Researcher: How does a nanobody grip a surface made largely of polar side chains and exposed backbone, with only scattered greasy patches? Hydrogen bonds there must compete with water, and nonpolar groups have little to hide against. The target is a deazaflavin-dependent oxidoreductase of the nitroreductase family, from the Terrabacteria group.

Target sequence: MPVIELTTIGRKSGQERAVLLTSPLQEGDTLVVVASRGGDDHHPAWYLNLVQNPQVGVVLKGQPKQQMTARVATSAERERMWPTVTATYKGYAGYQSKTDREIPLVLLEPIS

Starting nanobody: QVQLVESGGGLVQAGDSLRLACAASGITFSTYSMGWFRQAPGKEREYIARILSDGVETYYADSVKGRYTISRDNAKNTAYLQMNSLKPEDTANYYCAAQAWVTIGGSASLRNYWGQGTQVTVSS

Modeller: Every structure and binding effect here, however believable, is computed rather than measured. Numbering runs sequentially along each chain, not by an antibody scheme. In the starting model, CDR3 lies across the target's strands, CDR2 meets the end of a helix, and the framework reaches a loop, where binder E44 forms a salt bridge with target K12. Each design is compared with the template, meaning the best so far.

Researcher: What does R50F+W101L+L110Y do? Binder R50 hydrogen-bonds to the target's Q52 backbone and touches P54. W101 spreads over target T7, Q55, V56, G57, K65 and Q67, bonding to the Q55 backbone, while L110 rests against target I9 and E16.

Modeller: Predicted binding is greatly reduced, and the model finds no dependable placement. Phenylalanine and leucine cannot donate side-chain hydrogen bonds, and leucine covers less surface than tryptophan. Either loss could matter, but the swaps cannot be separated.

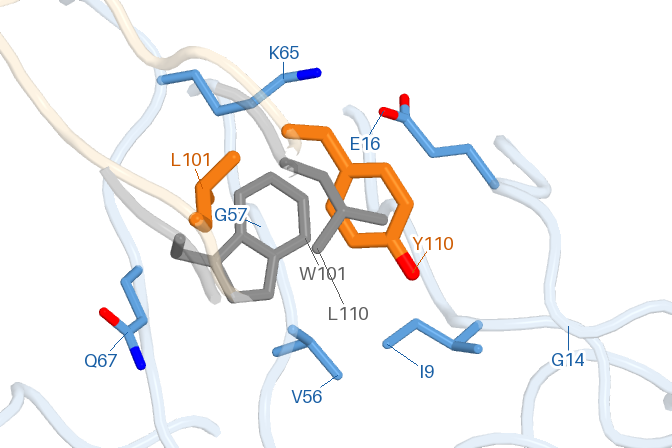
W101L+L110Y laid onto the template's pose near target I9, E16, V56 and Q67, with old side chains gray, new ones orange and target residues blue. Throughout, dashed lines are the polar contacts of just the one model drawn; the text counts only contacts that most of the models share.

Researcher: And S33T+A108Y+N112R? Binder S33 has no lasting contact, A108 pairs backbones with target K65 and touches Q66, and N112 bonds to the target's G14 backbone.

Modeller: It ranks far worse, with no reliable pose. Tyrosine and arginine may be too bulky so close to the target's backbone.

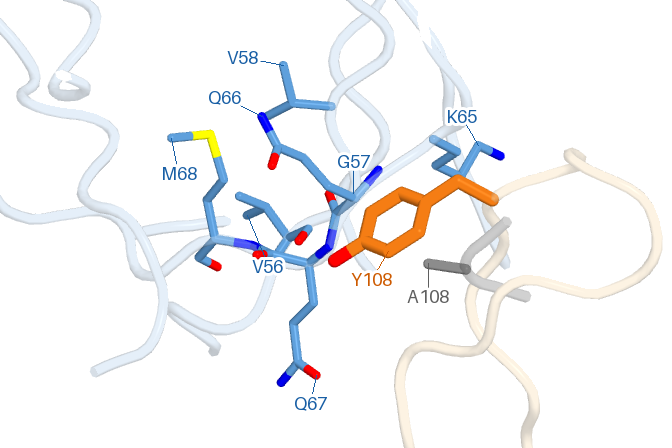
A108Y laid onto the template's pose beside target K65, Q66 and Q67.

Researcher: What about R50L+Y59W+L110H? Binder Y59 leans on target V51 and Q52, R50 bonds to that Q52's backbone, and L110 covers target I9 and E16.

Modeller: This is predicted to weaken binding sharply, leaving the pose uncertain. It removes the arginine donor, enlarges the ring at the helix and puts a polar group by the target's isoleucine. Any could contribute.

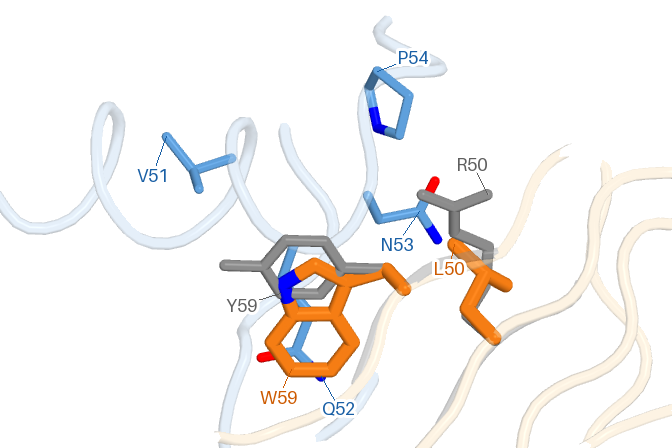
R50L+Y59W laid onto the template's pose beside target V51, Q52 and P54.

Researcher: How does Y59M+L110R+N112Q fare? The old residues meet the target's helix, its I9 and E16, and its G14 backbone, respectively.

Modeller: Far worse in rank, and the complex is unresolved. Arginine might seem suited to target E16, but it would also bring charge beside nonpolar I9. Glutamine may overreach the backbone that asparagine bonds to.

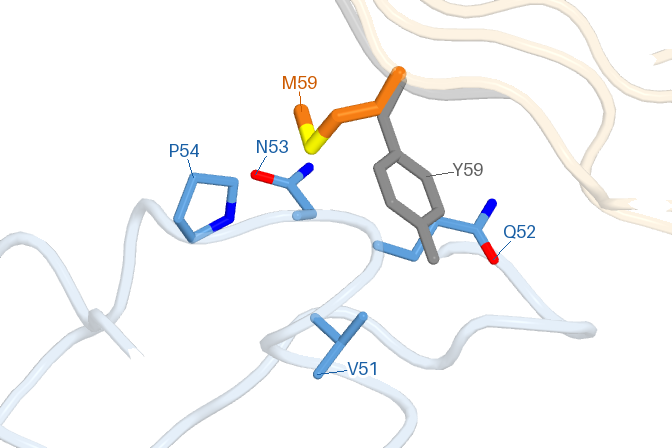
Y59M laid onto the template's pose beside target V51 and Q52.

Researcher: What of Y59L+Q99F+N112S? Binder Q99 touches target I9 and hydrogen-bonds to target N53. Y59 sits at the helix, and N112 bonds to the target's G14 backbone.

Modeller: Predicted binding is improved, and this becomes the template. L59 still touches target V51 and Q52, F99 covers target I9 and G14, and S112 keeps the backbone bond. Binder L52 now meets target P54, A108 reaches target Q67, and L110 gains a backbone hydrogen bond with target E16. Lost are binder Y47's backbone pairing with target R11, R50's contact with target P54 and W114's with target G14. The ring may usefully shield a nonpolar patch, though this design cannot assign credit.

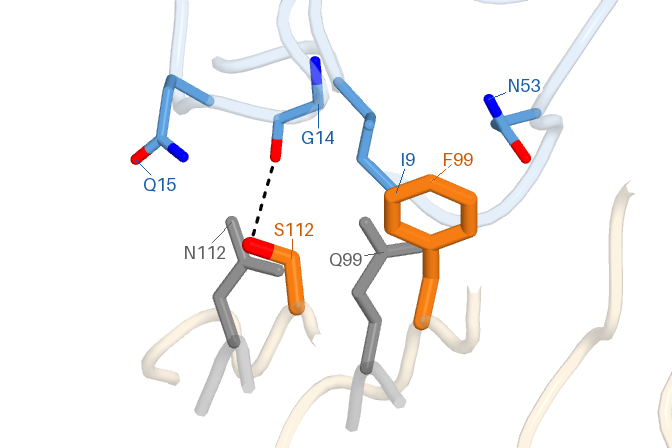
Q99F+N112S with target I9, G14, Q15 and N53.

Researcher: And E57S+F99Q+S109K? Binder E57 has no regular partner, F99 lies over target I9 and G14, and S109 grazes target E16.

Modeller: Predicted binding is essentially unchanged, so the template stays. Q99 touches target I9 and bonds to the G14 backbone, while S57 and K109 find no partner. Binder L110 loses its bond to target E16. Glutamine's hydrogen bond may offset the missing ring, and the lysine gains no salt bridge.

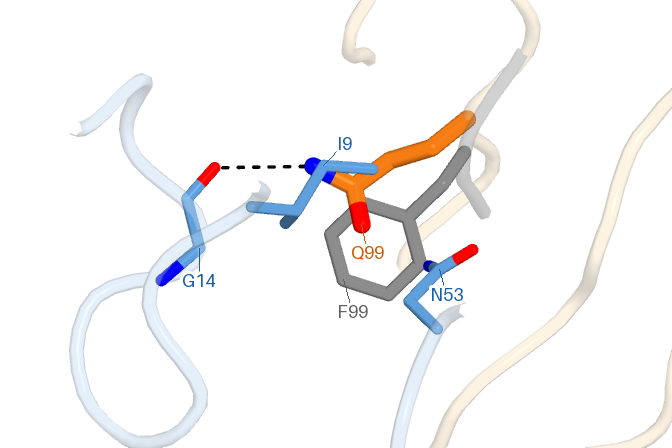
F99Q with target I9, G14 and N53.

Researcher: What happens with R50I+G106L+S112V? Binder R50 and S112 bond to the target's backbone at Q52 and G14, and G106 brushes target P64 and K65.

Modeller: The design ranks much worse and has no settled pose. Hydrocarbon side chains replace both hydrogen-bonding ones, plausibly leaving target backbone covered but unpartnered.

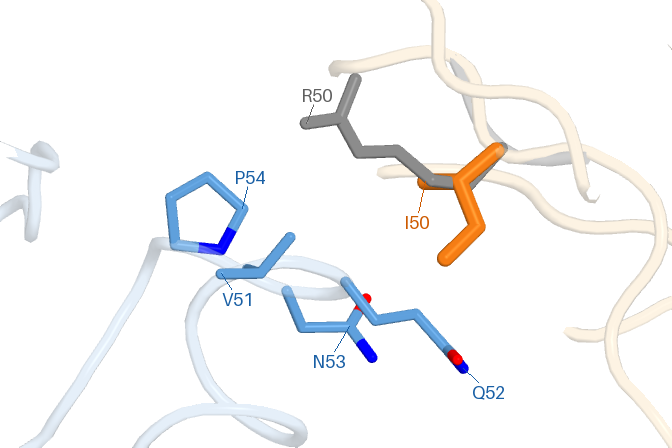
R50I laid onto the template's pose beside target V51, Q52 and P54.

Researcher: What about L59Y alone? The leucine touches target V51 and Q52.

Modeller: It ranks worse. Tyrosine touches the same residues, binder Y47 regains its backbone pairing with target R11, and binder F37 and W114 meet target G14. Those added contacts do not explain the decline, but the single swap shows that leucine is preferred here, perhaps because it fits the helix end more easily.

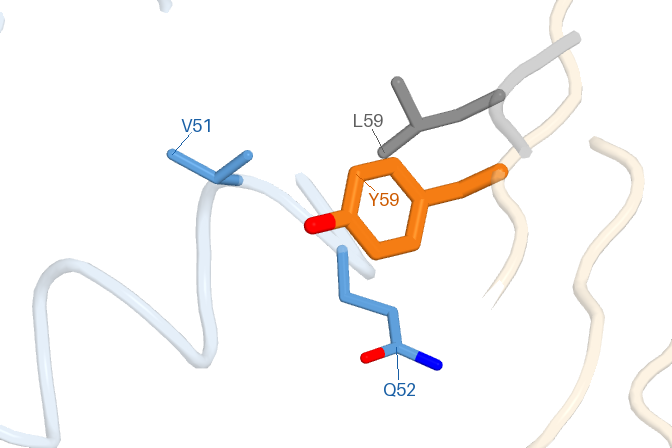
L59Y with target V51 and Q52.

Researcher: And W101K+G106W+S107M? Binder W101 spans the target's strands around V56, while G106 and S107 skim target P64 and K65.

Modeller: Predicted binding is heavily reduced, with no trustworthy placement. Lysine lacks tryptophan's flat face and brings a charge near target K65. The added bulk in the loop could also interfere.

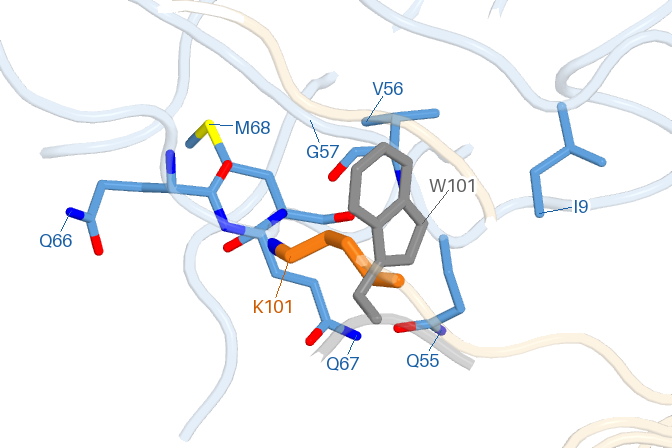
W101K laid onto the template's pose beside target Q55, V56, G57 and Q67.

Researcher: How about A108V? The alanine pairs backbones with target K65 and touches K65, Q66 and Q67.

Modeller: This swap is predicted to strengthen binding and joins the template. Valine keeps all those contacts, and binder W101 now also reaches target E16. Branched valine favors an extended backbone, so it may steady the pairing while filling a little more space.

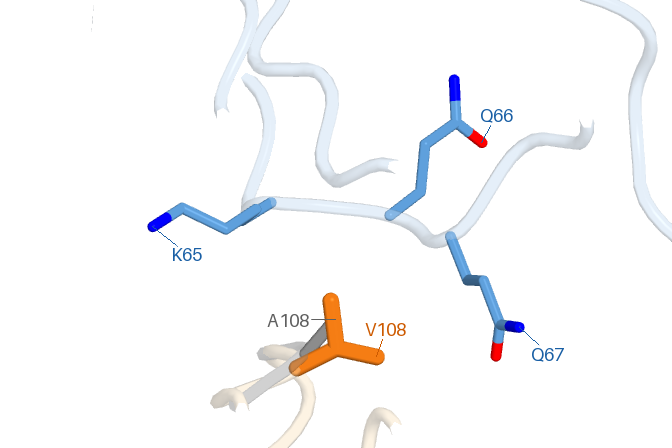
A108V with target K65, Q66 and Q67.

Researcher: What does G106I do? The glycine makes only glancing contact with target P64 and K65.

Modeller: The rank is about level, and the swap is not kept. Isoleucine settles against target P64, but that patch may be too exposed to repay covering it.

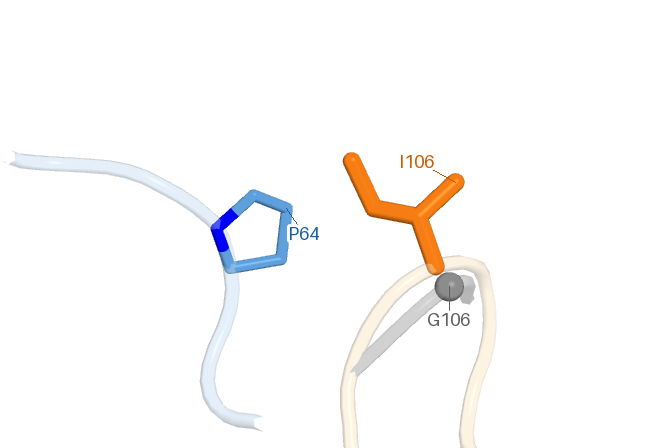
G106I with target P64.

Researcher: And S112P? The serine hydrogen-bonds to the target's G14 backbone.

Modeller: Predicted binding is drastically reduced, and no clear pose emerges. Proline has neither a hydroxyl nor a backbone NH, and it restricts the chain. It may both break the bond and distort the base of CDR3.

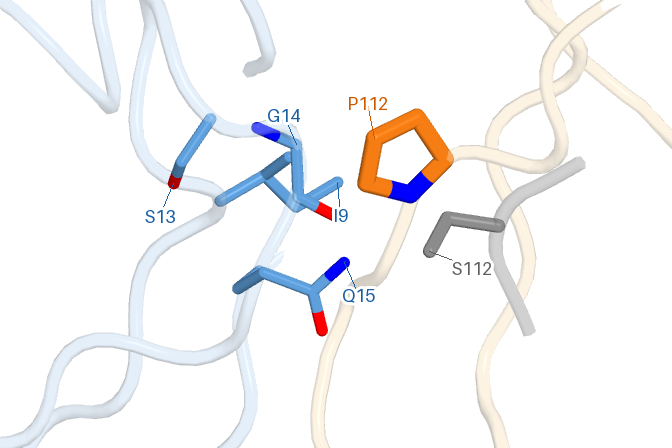
S112P laid onto the template's pose beside target S13, G14 and Q15.

Researcher: What about L52V? The binder's leucine rests against target P54.

Modeller: It ranks far worse, without a convincing pose. Valine is shorter and branches closer to the backbone, so it may miss the proline ring or disturb CDR2. Being nonpolar is apparently not enough here.

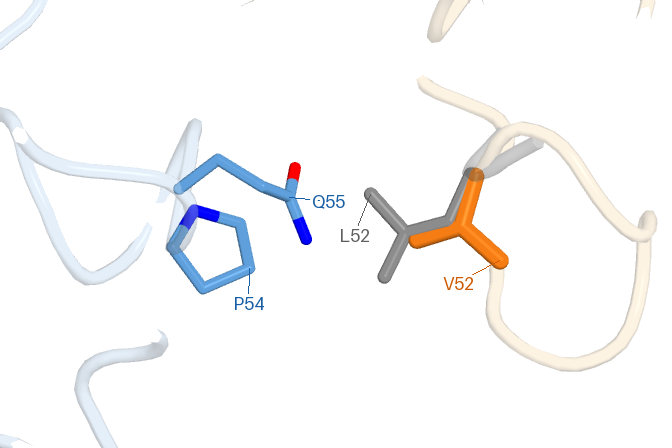
L52V laid onto the template's pose beside target P54 and Q55.

Researcher: And R50I+L59A+S109R? In this template, binder R50 bonds to the backbone of target V51 and Q52, L59 touches that V51, and S109 grazes target E16.

Modeller: Together they are predicted to weaken binding severely, and the placement is doubtful. Arginine can serve the free carbonyls at a helix end, which isoleucine cannot, and alanine offers the target's valine little cover. Every design replacing R50 has fallen far, though always alongside other swaps.

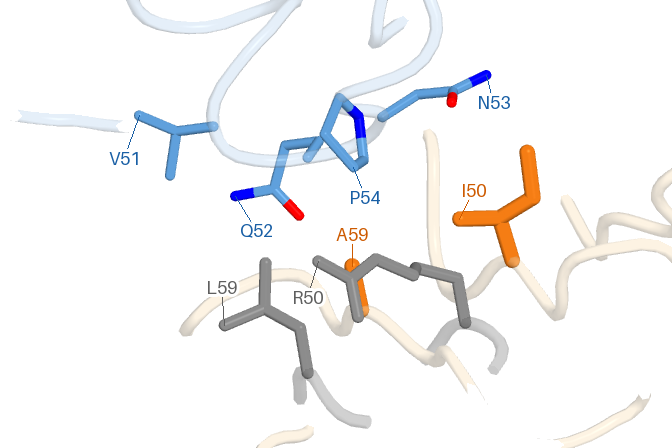
R50I+L59A laid onto the template's pose beside target V51, Q52 and P54.

Researcher: How does L59Y+F99Q+I104V fare? Binder L59 meets target V51, F99 covers target I9 and G14, and I104 has no consistent contact.

Modeller: It ranks much worse. Y59 touches target Q52 instead of V51, Q99 bonds to the target's G14 backbone but leaves I9, and V104 stays unengaged. Binder F37, Y47 and R50 gain contacts with target G14, R11 and N53, respectively. However, binder L52 leaves target P54, L110 leaves target Q15, and S112 loses its bond. The nanobody seems to shift off useful contacts, consistent with the earlier cost of L59Y.

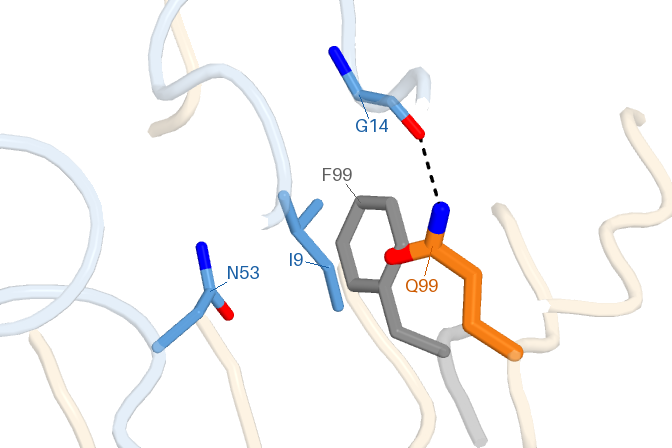
F99Q with target I9, G14 and N53.

Researcher: What of S53N+E57S+I104V? None of these binder residues holds a persistent contact with the target.

Modeller: Predicted binding is improved, and all three enter the template. The binder's new N53 just brushes target Q55, while S57 and V104 remain unpartnered. The contacts do not account for the gain. Loop shape or the removed negative charge might, but no swap is isolated.

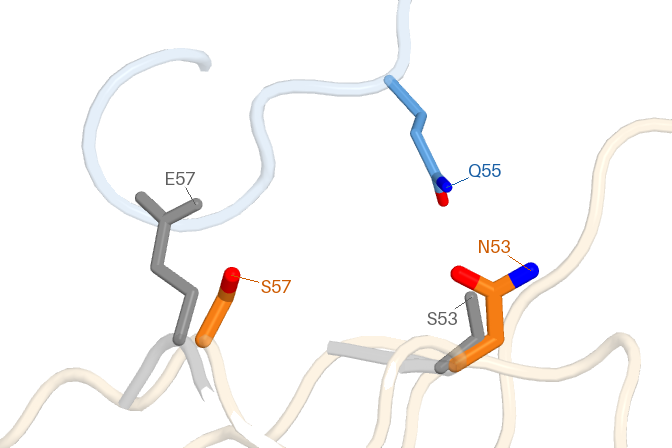
S53N+E57S with target Q55.

Researcher: And L110F? The leucine touches target I9, Q15 and E16, with a backbone hydrogen bond to that E16.

Modeller: Predicted binding is reduced. Phenylalanine still touches target I9 and E16, but loses Q15 and the bond. Binder W101 also parts from target E16, V108 from target Q67, and S112 from its bond to target G14. The larger ring probably wedges CDR3 away.

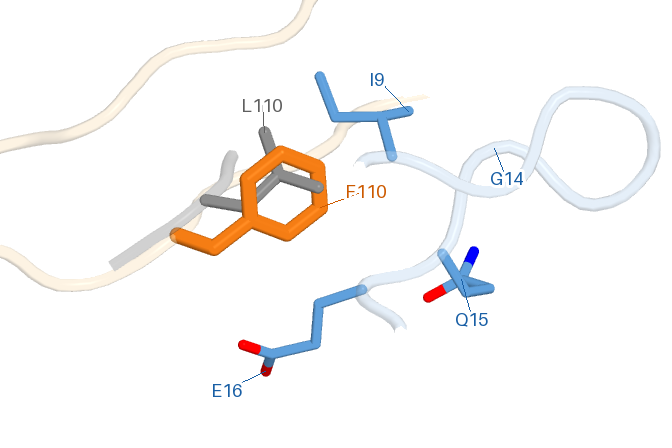
L110F with target I9, G14, Q15 and E16.

Researcher: Which design comes out best overall?

Modeller: The one carrying S53N+E57S+Y59L+Q99F+I104V+A108V+N112S. It ranks far better than the start, with a confidently modelled interface.

Final nanobody: QVQLVESGGGLVQAGDSLRLACAASGITFSTYSMGWFRQAPGKEREYIARILNDGVSTLYADSVKGRYTISRDNAKNTAYLQMNSLKPEDTANYYCAAFAWVTVGGSVSLRSYWGQGTQVTVSS

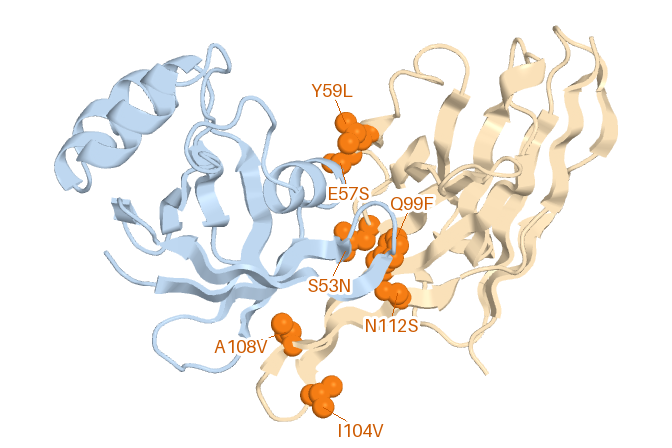
The whole final complex, with the target pale blue, the binder pale orange and side chains that differ from the start as orange spheres.

Researcher: So what does this target want from a binder?

Modeller: The predictions favor closely fitted nonpolar side chains among hydrogen bonds to the target's backbone. Single swaps support leucine at binder 52 against target P54, at 59 against target V51, and at 110 against target I9, Q15 and E16. They also favor valine at binder 108, pairing backbones with target K65, and serine over proline at 112, bonding to target G14.

With less direct evidence, they favor keeping binder W101's broad ring across the strands and R50's donors at the helix end. Binder F99 covers target I9 and G14, although glutamine can be tolerated. Around these, binder E44 pairs with target K12, S33 bonds to target Q55, and S107 to the target's K65 backbone.

The predictions discourage aromatic bulk at binder 59 or 110, shortening 52, and removing polar partners from the target's backbone. Extra charge at binder 109 shows no benefit, nor does a larger side chain at 106.